# Designing a minibinder against a bacterial ASCH domain-containing protein

Target sequence: MTVSKWYQKRAGQAEHLVYLNKEGKELEKLLNKEKTMIIRGAAGKKLPLGGRVKVGDLAYFVETGGSLLVTHRGVITQVSESEKMTKEESVAFVQRYEKELNLSKKQYDRWAGKKYLAVFEIDHIEELKPFTYQRGKNMDDWVITDSIEEIKA

Starting minibinder, 67 residues: QLDSLAYRRRASLEYFLRYYRAQGYSKEEIARLFREFRARREERRERSGSEDYFSDEDEQAFLALLQ

This is the structural model for those sequences.
């Protein structure tokens, strides 16, 4: 898989496999610039929270629905993580990025109210020669690896 | 690993410079593109209170790296 000349991966720099909700058309919205951010959240600082996603990292996209087919890659261009929040602060956090997130109602309901949230701006999305994600037993919707080649079928 | 706003802003500056240099843009073009990038982040700040904006100090640091 060919990576742009600008991408000079540093030792220990992560690469990311990121699920996008197909029913909510998240990948479609990113491709059409109707969405420029992805959100994740939890009750604690679990993956991908806690500073584990850095500006300049590559994110490889797979849609929900079982295909495991990775078709696109983008660049993480911004990371904004919260501290622990009340429900009201969490709702306000999501609303702050509402335009960039462009969430379906189901996706909004999934994230608004989580005690910890992070948003990740995506740019420079490019189409790839598709490959299959070698999922194994991993059930996470955001996978961090040293290299995407390690999880390629 | 550092997760401060200052760290993320610096990382954004370094990413921006590295990306556009590799695309073959001149220093003058990169400076213009950065100011447009900064303006979009400022618009987001004004609309929604986003903390991911760049100050005059950040821009001066960027221009120094660009030299």
């Amino acid at each position: 898989m060919t990576v742009s000349k600008w991408y000079q991966k540093r030792a220990g720099q992560a690469e990311h496999l990121v699920y996008l909700n197909k029913e909510g058309k998240e990948l479609e919205k990113l491709l059409n610039k109707e969405k420029t951010m992805i959100i994740r959240g939890a009750a604690g600082k679990k993956l991908p929270l806690g500073g584990r996603v850095k500006v300049g990292d590559l994110a490889y996209f797979v849609e929900t629905g079982g295909s495991l087919l990775v078709t696109h890659r983008g660049v993480i261009t911004q990371v904004s993580e919260s501290e622990k929040m009340t429900k009201e602060e969490s709702v306000a956090f999501v609303q702050r990025y509402e335009k960039e997130l462009n969430l379906s109602k189901k996706q909004y309901d999934r994230w608004a109210g989580k005690k910890y949230l992070a948003v990740f701006e995506i740019d420079h999305i490019e189409e790839l020669k598709p490959f299959t994600y070698q999922r194994g037993k991993n059930m996470d919707d955001w996978v961090i690896t040293d290299s995407i080649e390690e999880i390629k079928a | 690993q550092l997760d401060s706003l200052a760290y993320r802003r610096r990382a954004s500056l370094e990413y921006f410079l590295r990306y556009y240099r590799a695309q073959g843009y001149s220093k003058e073009e990169i400076a213009r593109l950065f100011r447009e990038f900064r303006a979009r982040r400022e618009e987001r700040r004004e609309r929604s209170g986003s903390e991911d904006y760049f100050s005059d100090e950040d821009e001066q640091a960027f221009l120094a790296l660009l030299q």

The binder meets the target with two helices. The first lies against the target's Trp6, Val55, Thr77 and His124. The second reaches from strand residues Gln78 and Glu121 to a target helix bearing Arg96, Lys99 and Glu100.

All structures and effects described here come from computation, not from experiment. Each variant makes one swap in the best design so far and is compared with it.

## 1. Ser48Tyr

Binder Ser48, in the second helix, rests against target Arg96 and hydrogen-bonds to its backbone. With tyrosine here, predicted affinity decreases. The variant has no reliable pose, though the ring may be too bulky for this spot.

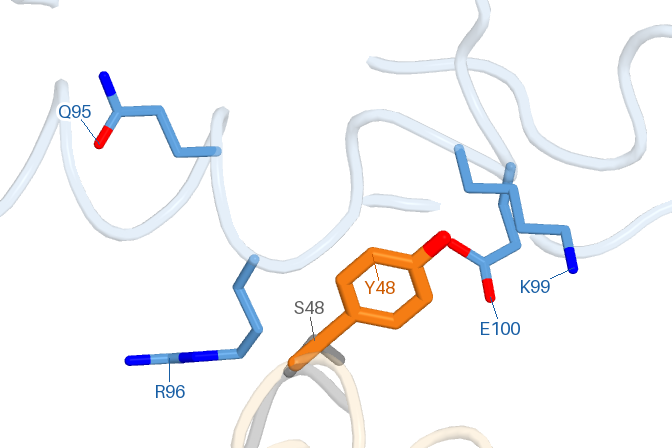
Ser48Tyr on the earlier pose near target Arg96, Lys99 and Glu100, with the old side chain gray, the new one orange and target residues blue. The close-ups each come from a single predicted structure, whose polar contacts are dashed; the text counts only contacts that most of the models share.

## 2. Gln1Trp

Gln1, at the binder's tip, makes no lasting contact with the target. Predicted affinity is essentially unchanged. Tryptophan finds no partner either, and a large hydrophobic group presumably needs a surface to cover before it can help.

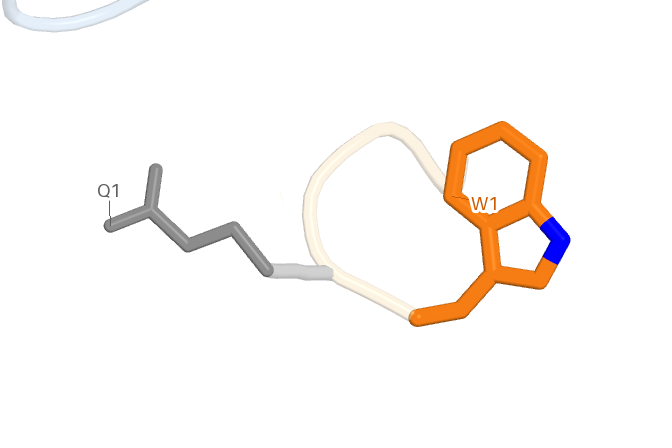
Gln1Trp with the old binder laid onto the new pose and no target residue close enough to draw.

## 3. Ser50Val

Ser50, in the loop after the binder's second helix, grazes target Gln78, Arg96 and Tyr97. The swap decreases predicted affinity and leaves the pose uncertain. A branched, nonpolar side chain may fit this loop less well than a small hydroxyl.

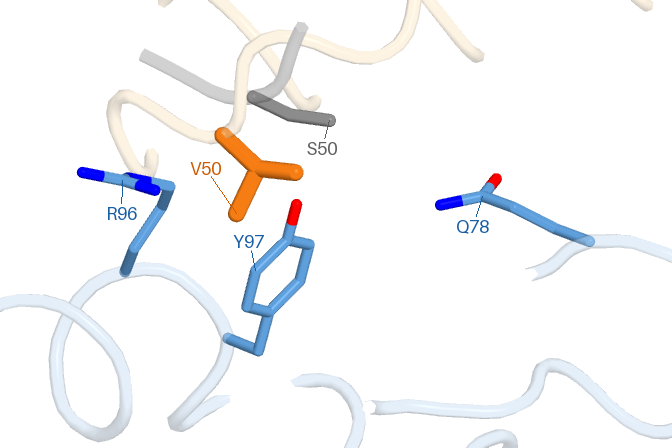
Ser50Val on the earlier pose, beside target Gln78, Arg96 and Tyr97.

## 4. Arg41Asp

From the second helix, binder Arg41 forms a salt bridge with target Glu121 and hydrogen-bonds to Gln78 and the Thr77 backbone. Predicted affinity decreases with aspartate. The variant cannot be placed confidently, but a short acid probably cannot replace those bonds and would repel Glu121.

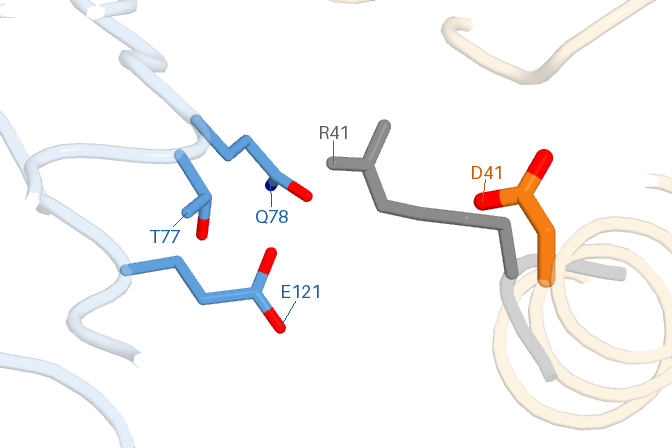
Arg41Asp on the earlier pose, with target Thr77, Gln78 and Glu121.

## 5. Arg18Asp

Arg18, in the binder's first helix, sits near the like charge of target Arg10. Reversing its charge decreases predicted affinity. No dependable pose emerges, so the contacts offer no explanation. Removing an apparent repulsion is no guarantee of a gain.

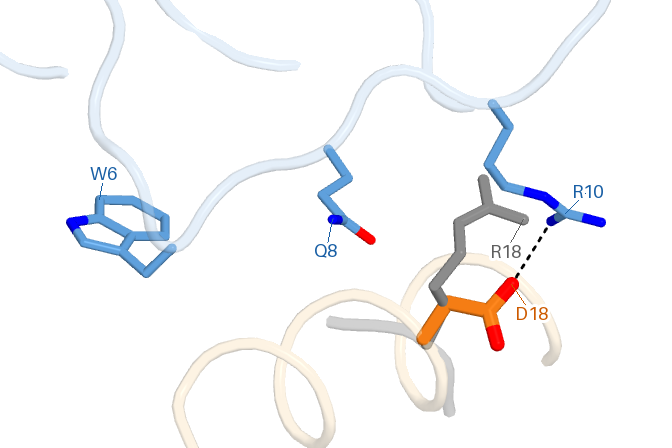
Arg18Asp with target Trp6, Gln8 and Arg10.

## 6. Ser12Leu

Binder Ser12, in the first helix, only brushes target Val55 and Thr77. With leucine, predicted affinity increases greatly, and this becomes the best design so far.

Leu12 packs against both residues, probably burying nonpolar surface that serine was too small to cover. The pose also shifts. Binder Tyr7 and Ala11 now meet target Arg10, and binder Arg8 settles against Val55. Binder Tyr15 leaves Val55, Arg18 moves away from target Arg10, and Arg41 loses its hydrogen bond to target Gln78. Some of the benefit may come from this rearrangement.

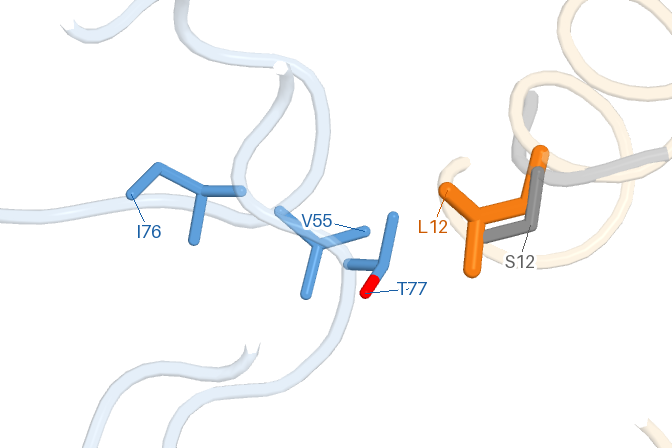
Ser12Leu with the old binder laid onto the new pose, beside target Val55, Ile76 and Thr77.

## 7. Gln23Arg

Gln23, late in the binder's first helix, has no persistent target contact. The result is a large decrease in predicted affinity. The pose becomes unreliable, and the contacts do not reveal why.

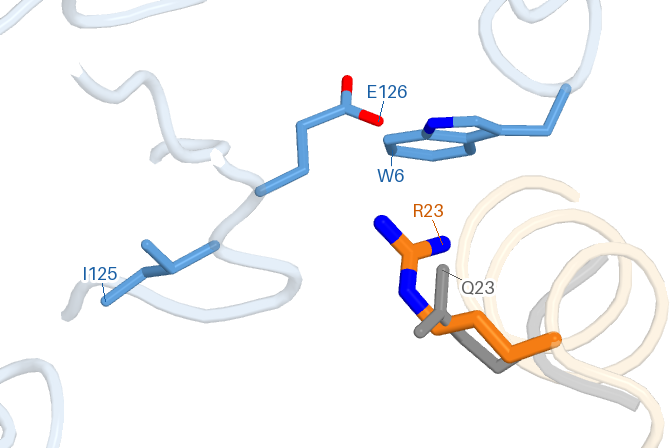
Gln23Arg on the earlier pose, near target Trp6, Ile125 and Glu126.

## 8. Ser48Thr

In the shifted pose, binder Ser48 makes only glancing contact with target Arg96 and Tyr97. Threonine increases predicted affinity and is carried forward with Leu12.

Thr48 packs against both residues. Nearby, binder Glu43 gains a salt bridge to target Lys99, while binder Arg44 and Arg47 lean on target Glu100 and Lys99, respectively. One added methyl group seems to fill a small gap where tyrosine was likely too large.

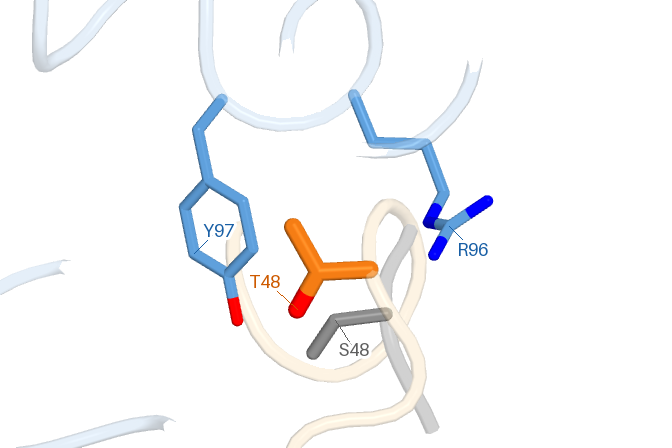
Ser48Thr beside target Arg96 and Tyr97.

## 9. Tyr7Leu

Binder Tyr7, in the first helix, lies against target Arg10. Predicted affinity holds steady, and tyrosine stays. Leucine loses the contact while binder Leu5 picks up target Val55, so the ring's contribution is either small or offset.

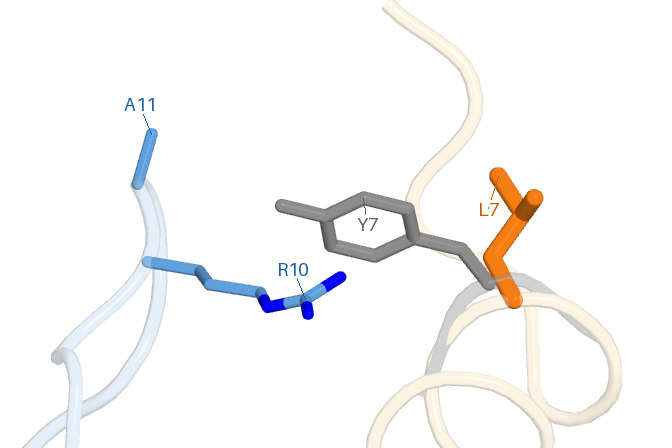
Tyr7Leu near target Arg10 and Ala11.

## 10. Phe37Tyr

Phe37, in the binder's second helix, scarcely reaches target Glu121 and Asp123. Predicted affinity increases, and Tyr37 joins the best design so far.

The new residue packs against Glu121 and hydrogen-bonds to it, while binder Leu5 gains contact with target Val55. The added hydroxyl likely suits this acidic patch because it offers the carboxylate a donor, which phenylalanine lacks.

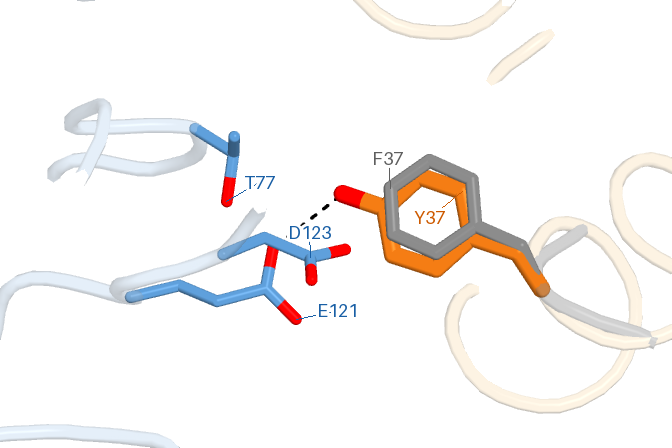
Phe37Tyr with target Thr77, Glu121 and Asp123.

## 11. Tyr19Phe

In the first helix, binder Tyr19 packs against target Trp6 and His124 and hydrogen-bonds to the Ile125 backbone. Removing its hydroxyl makes little difference to predicted affinity, so Tyr19 remains. Phenylalanine keeps the packing without the hydrogen bond, suggesting that this hydroxyl matters less than the one at position 37.

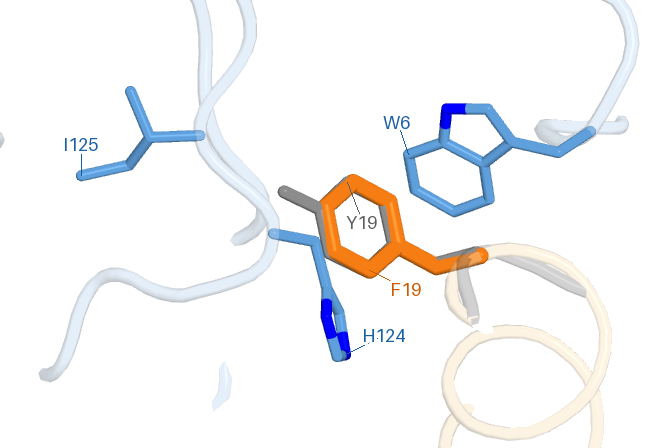
Tyr19Phe with target Trp6, His124 and Ile125.

## 12. Asp3Asn

Asp3, in the binder's opening loop, skims target Gly12. Predicted affinity stays level, and the swap is not kept. Asparagine makes the same faint contact, so the charge appears unimportant.

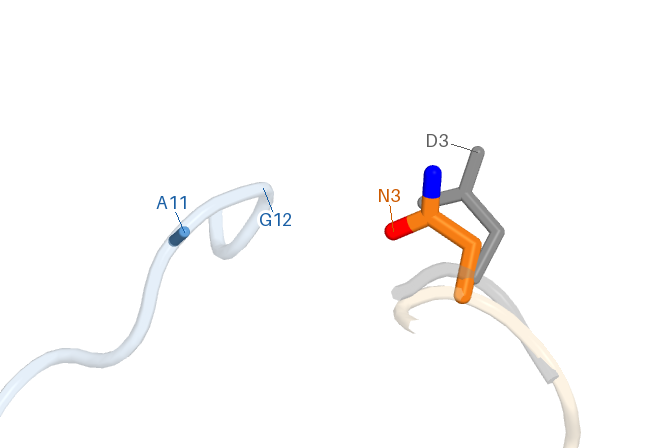
Asp3Asn near target Ala11 and Gly12.

## 13. Tyr37His

Binder Tyr37 rests on target Glu121 and hydrogen-bonds to it. With histidine, predicted affinity decreases sharply.

His37 hardly reaches Glu121 or Asp123. Contacts along the first helix also change, and binder Tyr19 loses its bond to target Ile125. Histidine can donate hydrogen bonds but is probably too short here. Together with phenylalanine, it suggests that this position needs both reach and a donor.

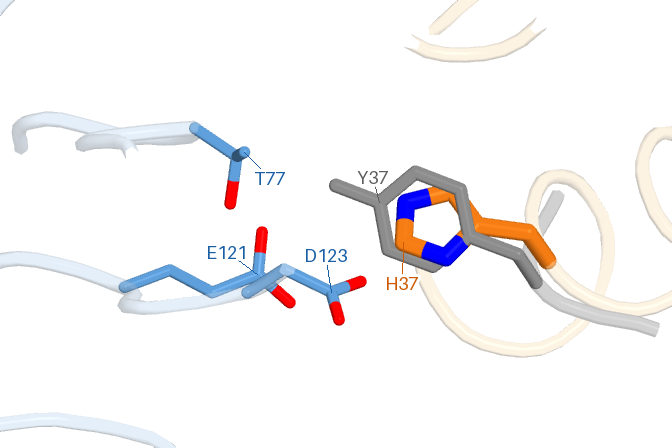
Tyr37His with target Thr77, Glu121 and Asp123.

## 14. Arg44Asn

Arg44, in the binder's second helix, forms salt bridges with target Glu100 and Glu121, hydrogen-bonds to Gln78, and packs against Met37, Tyr97 and Glu100. A large decrease in predicted affinity follows the swap.

Asn44 manages only a hydrogen bond to Glu100. Arginine's length and positive charge probably let it link the target's helix and strands in a way that a short, neutral amide cannot.

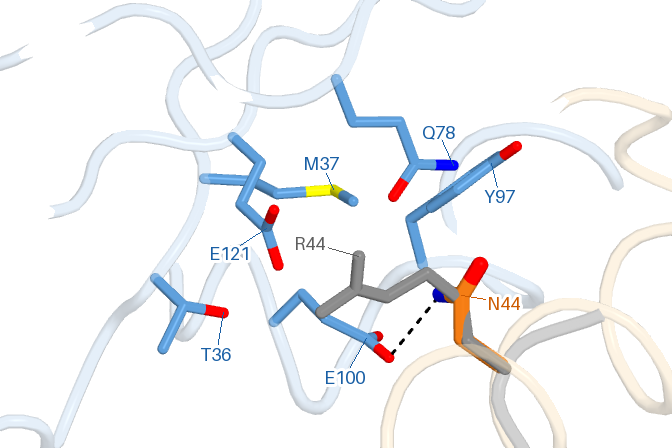
Arg44Asn among target Thr36, Met37, Gln78, Tyr97, Glu100 and Glu121.

## 15. Asp3Ser

Binder Asp3 lightly touches target Gly12. Serine leaves predicted affinity about where it was, and aspartate is retained. Even the light contact disappears, which fits a position that contributes little.

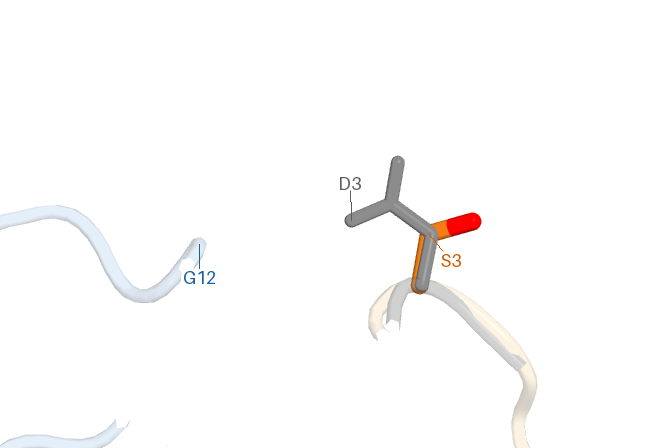
Asp3Ser near target Gly12.

## 16. Thr48Trp

Binder Thr48 nestles against target Arg96 and Tyr97. Predicted affinity decreases steeply with tryptophan.

Despite its size, Trp48 makes only marginal contact with those residues, and binder Glu43 loses its salt bridge to target Lys99. As with tyrosine, the ring probably does not fit, and it may disturb how this end of the helix sits.

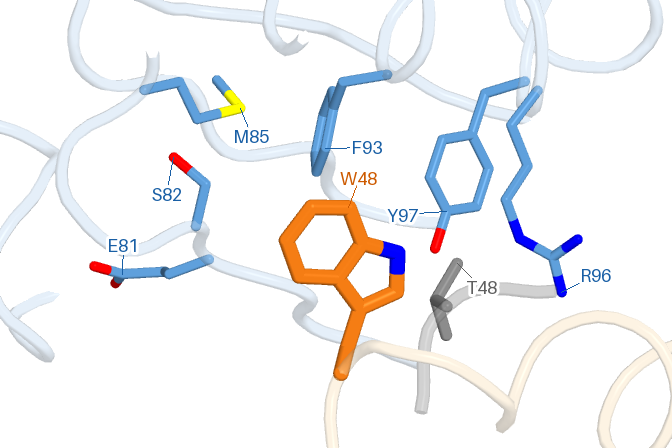
Thr48Trp with the old binder laid onto the new pose, near target residues including Phe93, Arg96 and Tyr97.

## 17. Arg18Leu

Binder Arg18 now lies against target Trp6 and hydrogen-bonds to Gln8. There is no appreciable change in predicted affinity, and arginine stays. Leucine keeps only the Trp6 contact. Nonpolar packing may therefore be enough here, something the aspartate tried in the starting design would supply poorly.

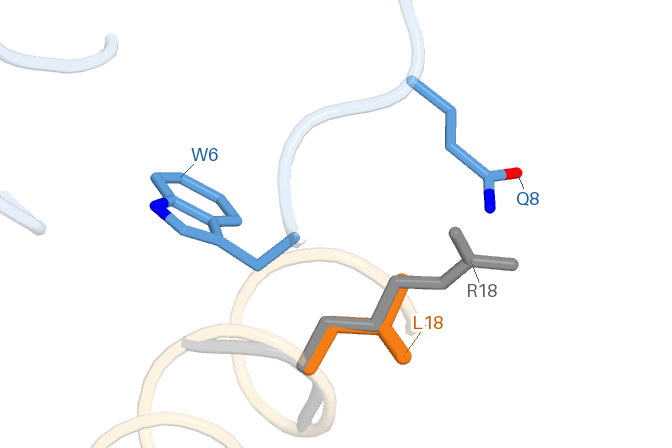
Arg18Leu beside target Trp6 and Gln8.

## 18. Leu2Ile

Leu2, in the binder's opening loop, packs against target Ala11. Predicted affinity is much the same with isoleucine, which is not adopted. The contact persists, so it seems indifferent to where the side chain branches.

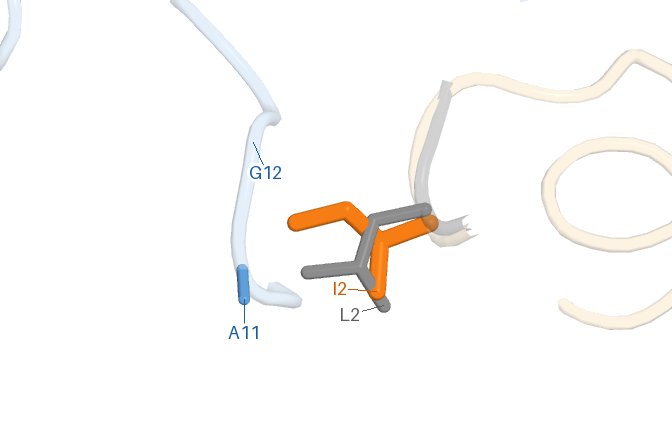
Leu2Ile near target Ala11 and Gly12.

## 19. Glu43Tyr

Glu43, in the binder's second helix, forms a salt bridge with target Lys99 while lying near the like charge of Glu100. Tyrosine decreases predicted affinity.

Tyr43 has no stable partner, and binder Arg47 no longer rests on Lys99. The attraction to Lys99 apparently outweighs any repulsion from Glu100.

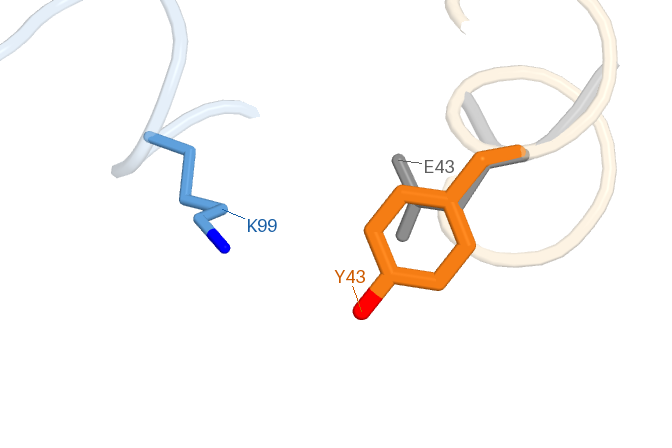
Glu43Tyr beside target Lys99.

## The best design

The best design overall combines Ser12Leu, Ser48Thr and Phe37Tyr. Its predicted affinity is far higher than that of the starting design, and its interface is modelled with confidence.

Final sequence: QLDSLAYRRRALLEYFLRYYRAQGYSKEEIARLFREYRARREERRERTGSEDYFSDEDEQAFLALLQ

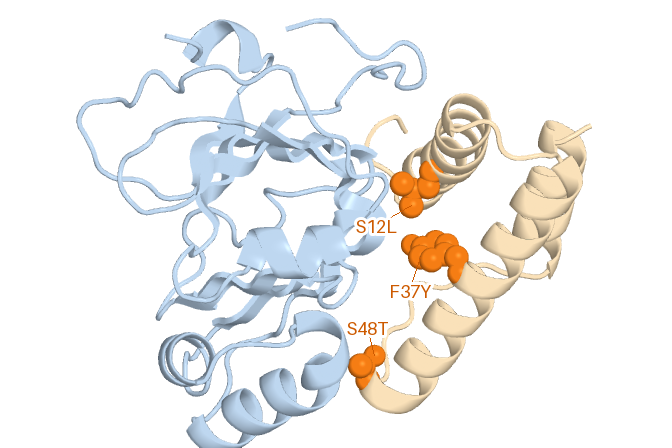
The final complex, with the target pale blue, the binder pale orange and side chains that differ from the start as orange spheres.

## What this target wants from a binder

On the binder's first helix, the predictions favor a hydrophobic side chain such as leucine at position 12, covering target Val55 and Thr77. Near target Trp6, packing seems to matter more than hydrogen bonding: position 18 accepts arginine or leucine, and position 19 accepts tyrosine or phenylalanine.

On the second helix, they favor long hydrogen-bond donors facing the target's acids: Tyr37 and Arg41 toward Glu121, and Arg44 between Glu121 and Glu100. They also favor an acid at binder position 43 for target Lys99, and a compact threonine at 48 against target Arg96 and Tyr97.

The predictions argue against large rings at binder position 48, shorter side chains at 37 and 44, aspartate at 41, and tyrosine at 43. Aspartate at 18, arginine at 23 and valine at 50 are also disfavored, for less clear reasons. Positions 1, 2, 3 and 7 tolerate the swaps tried but show no predicted gain from them.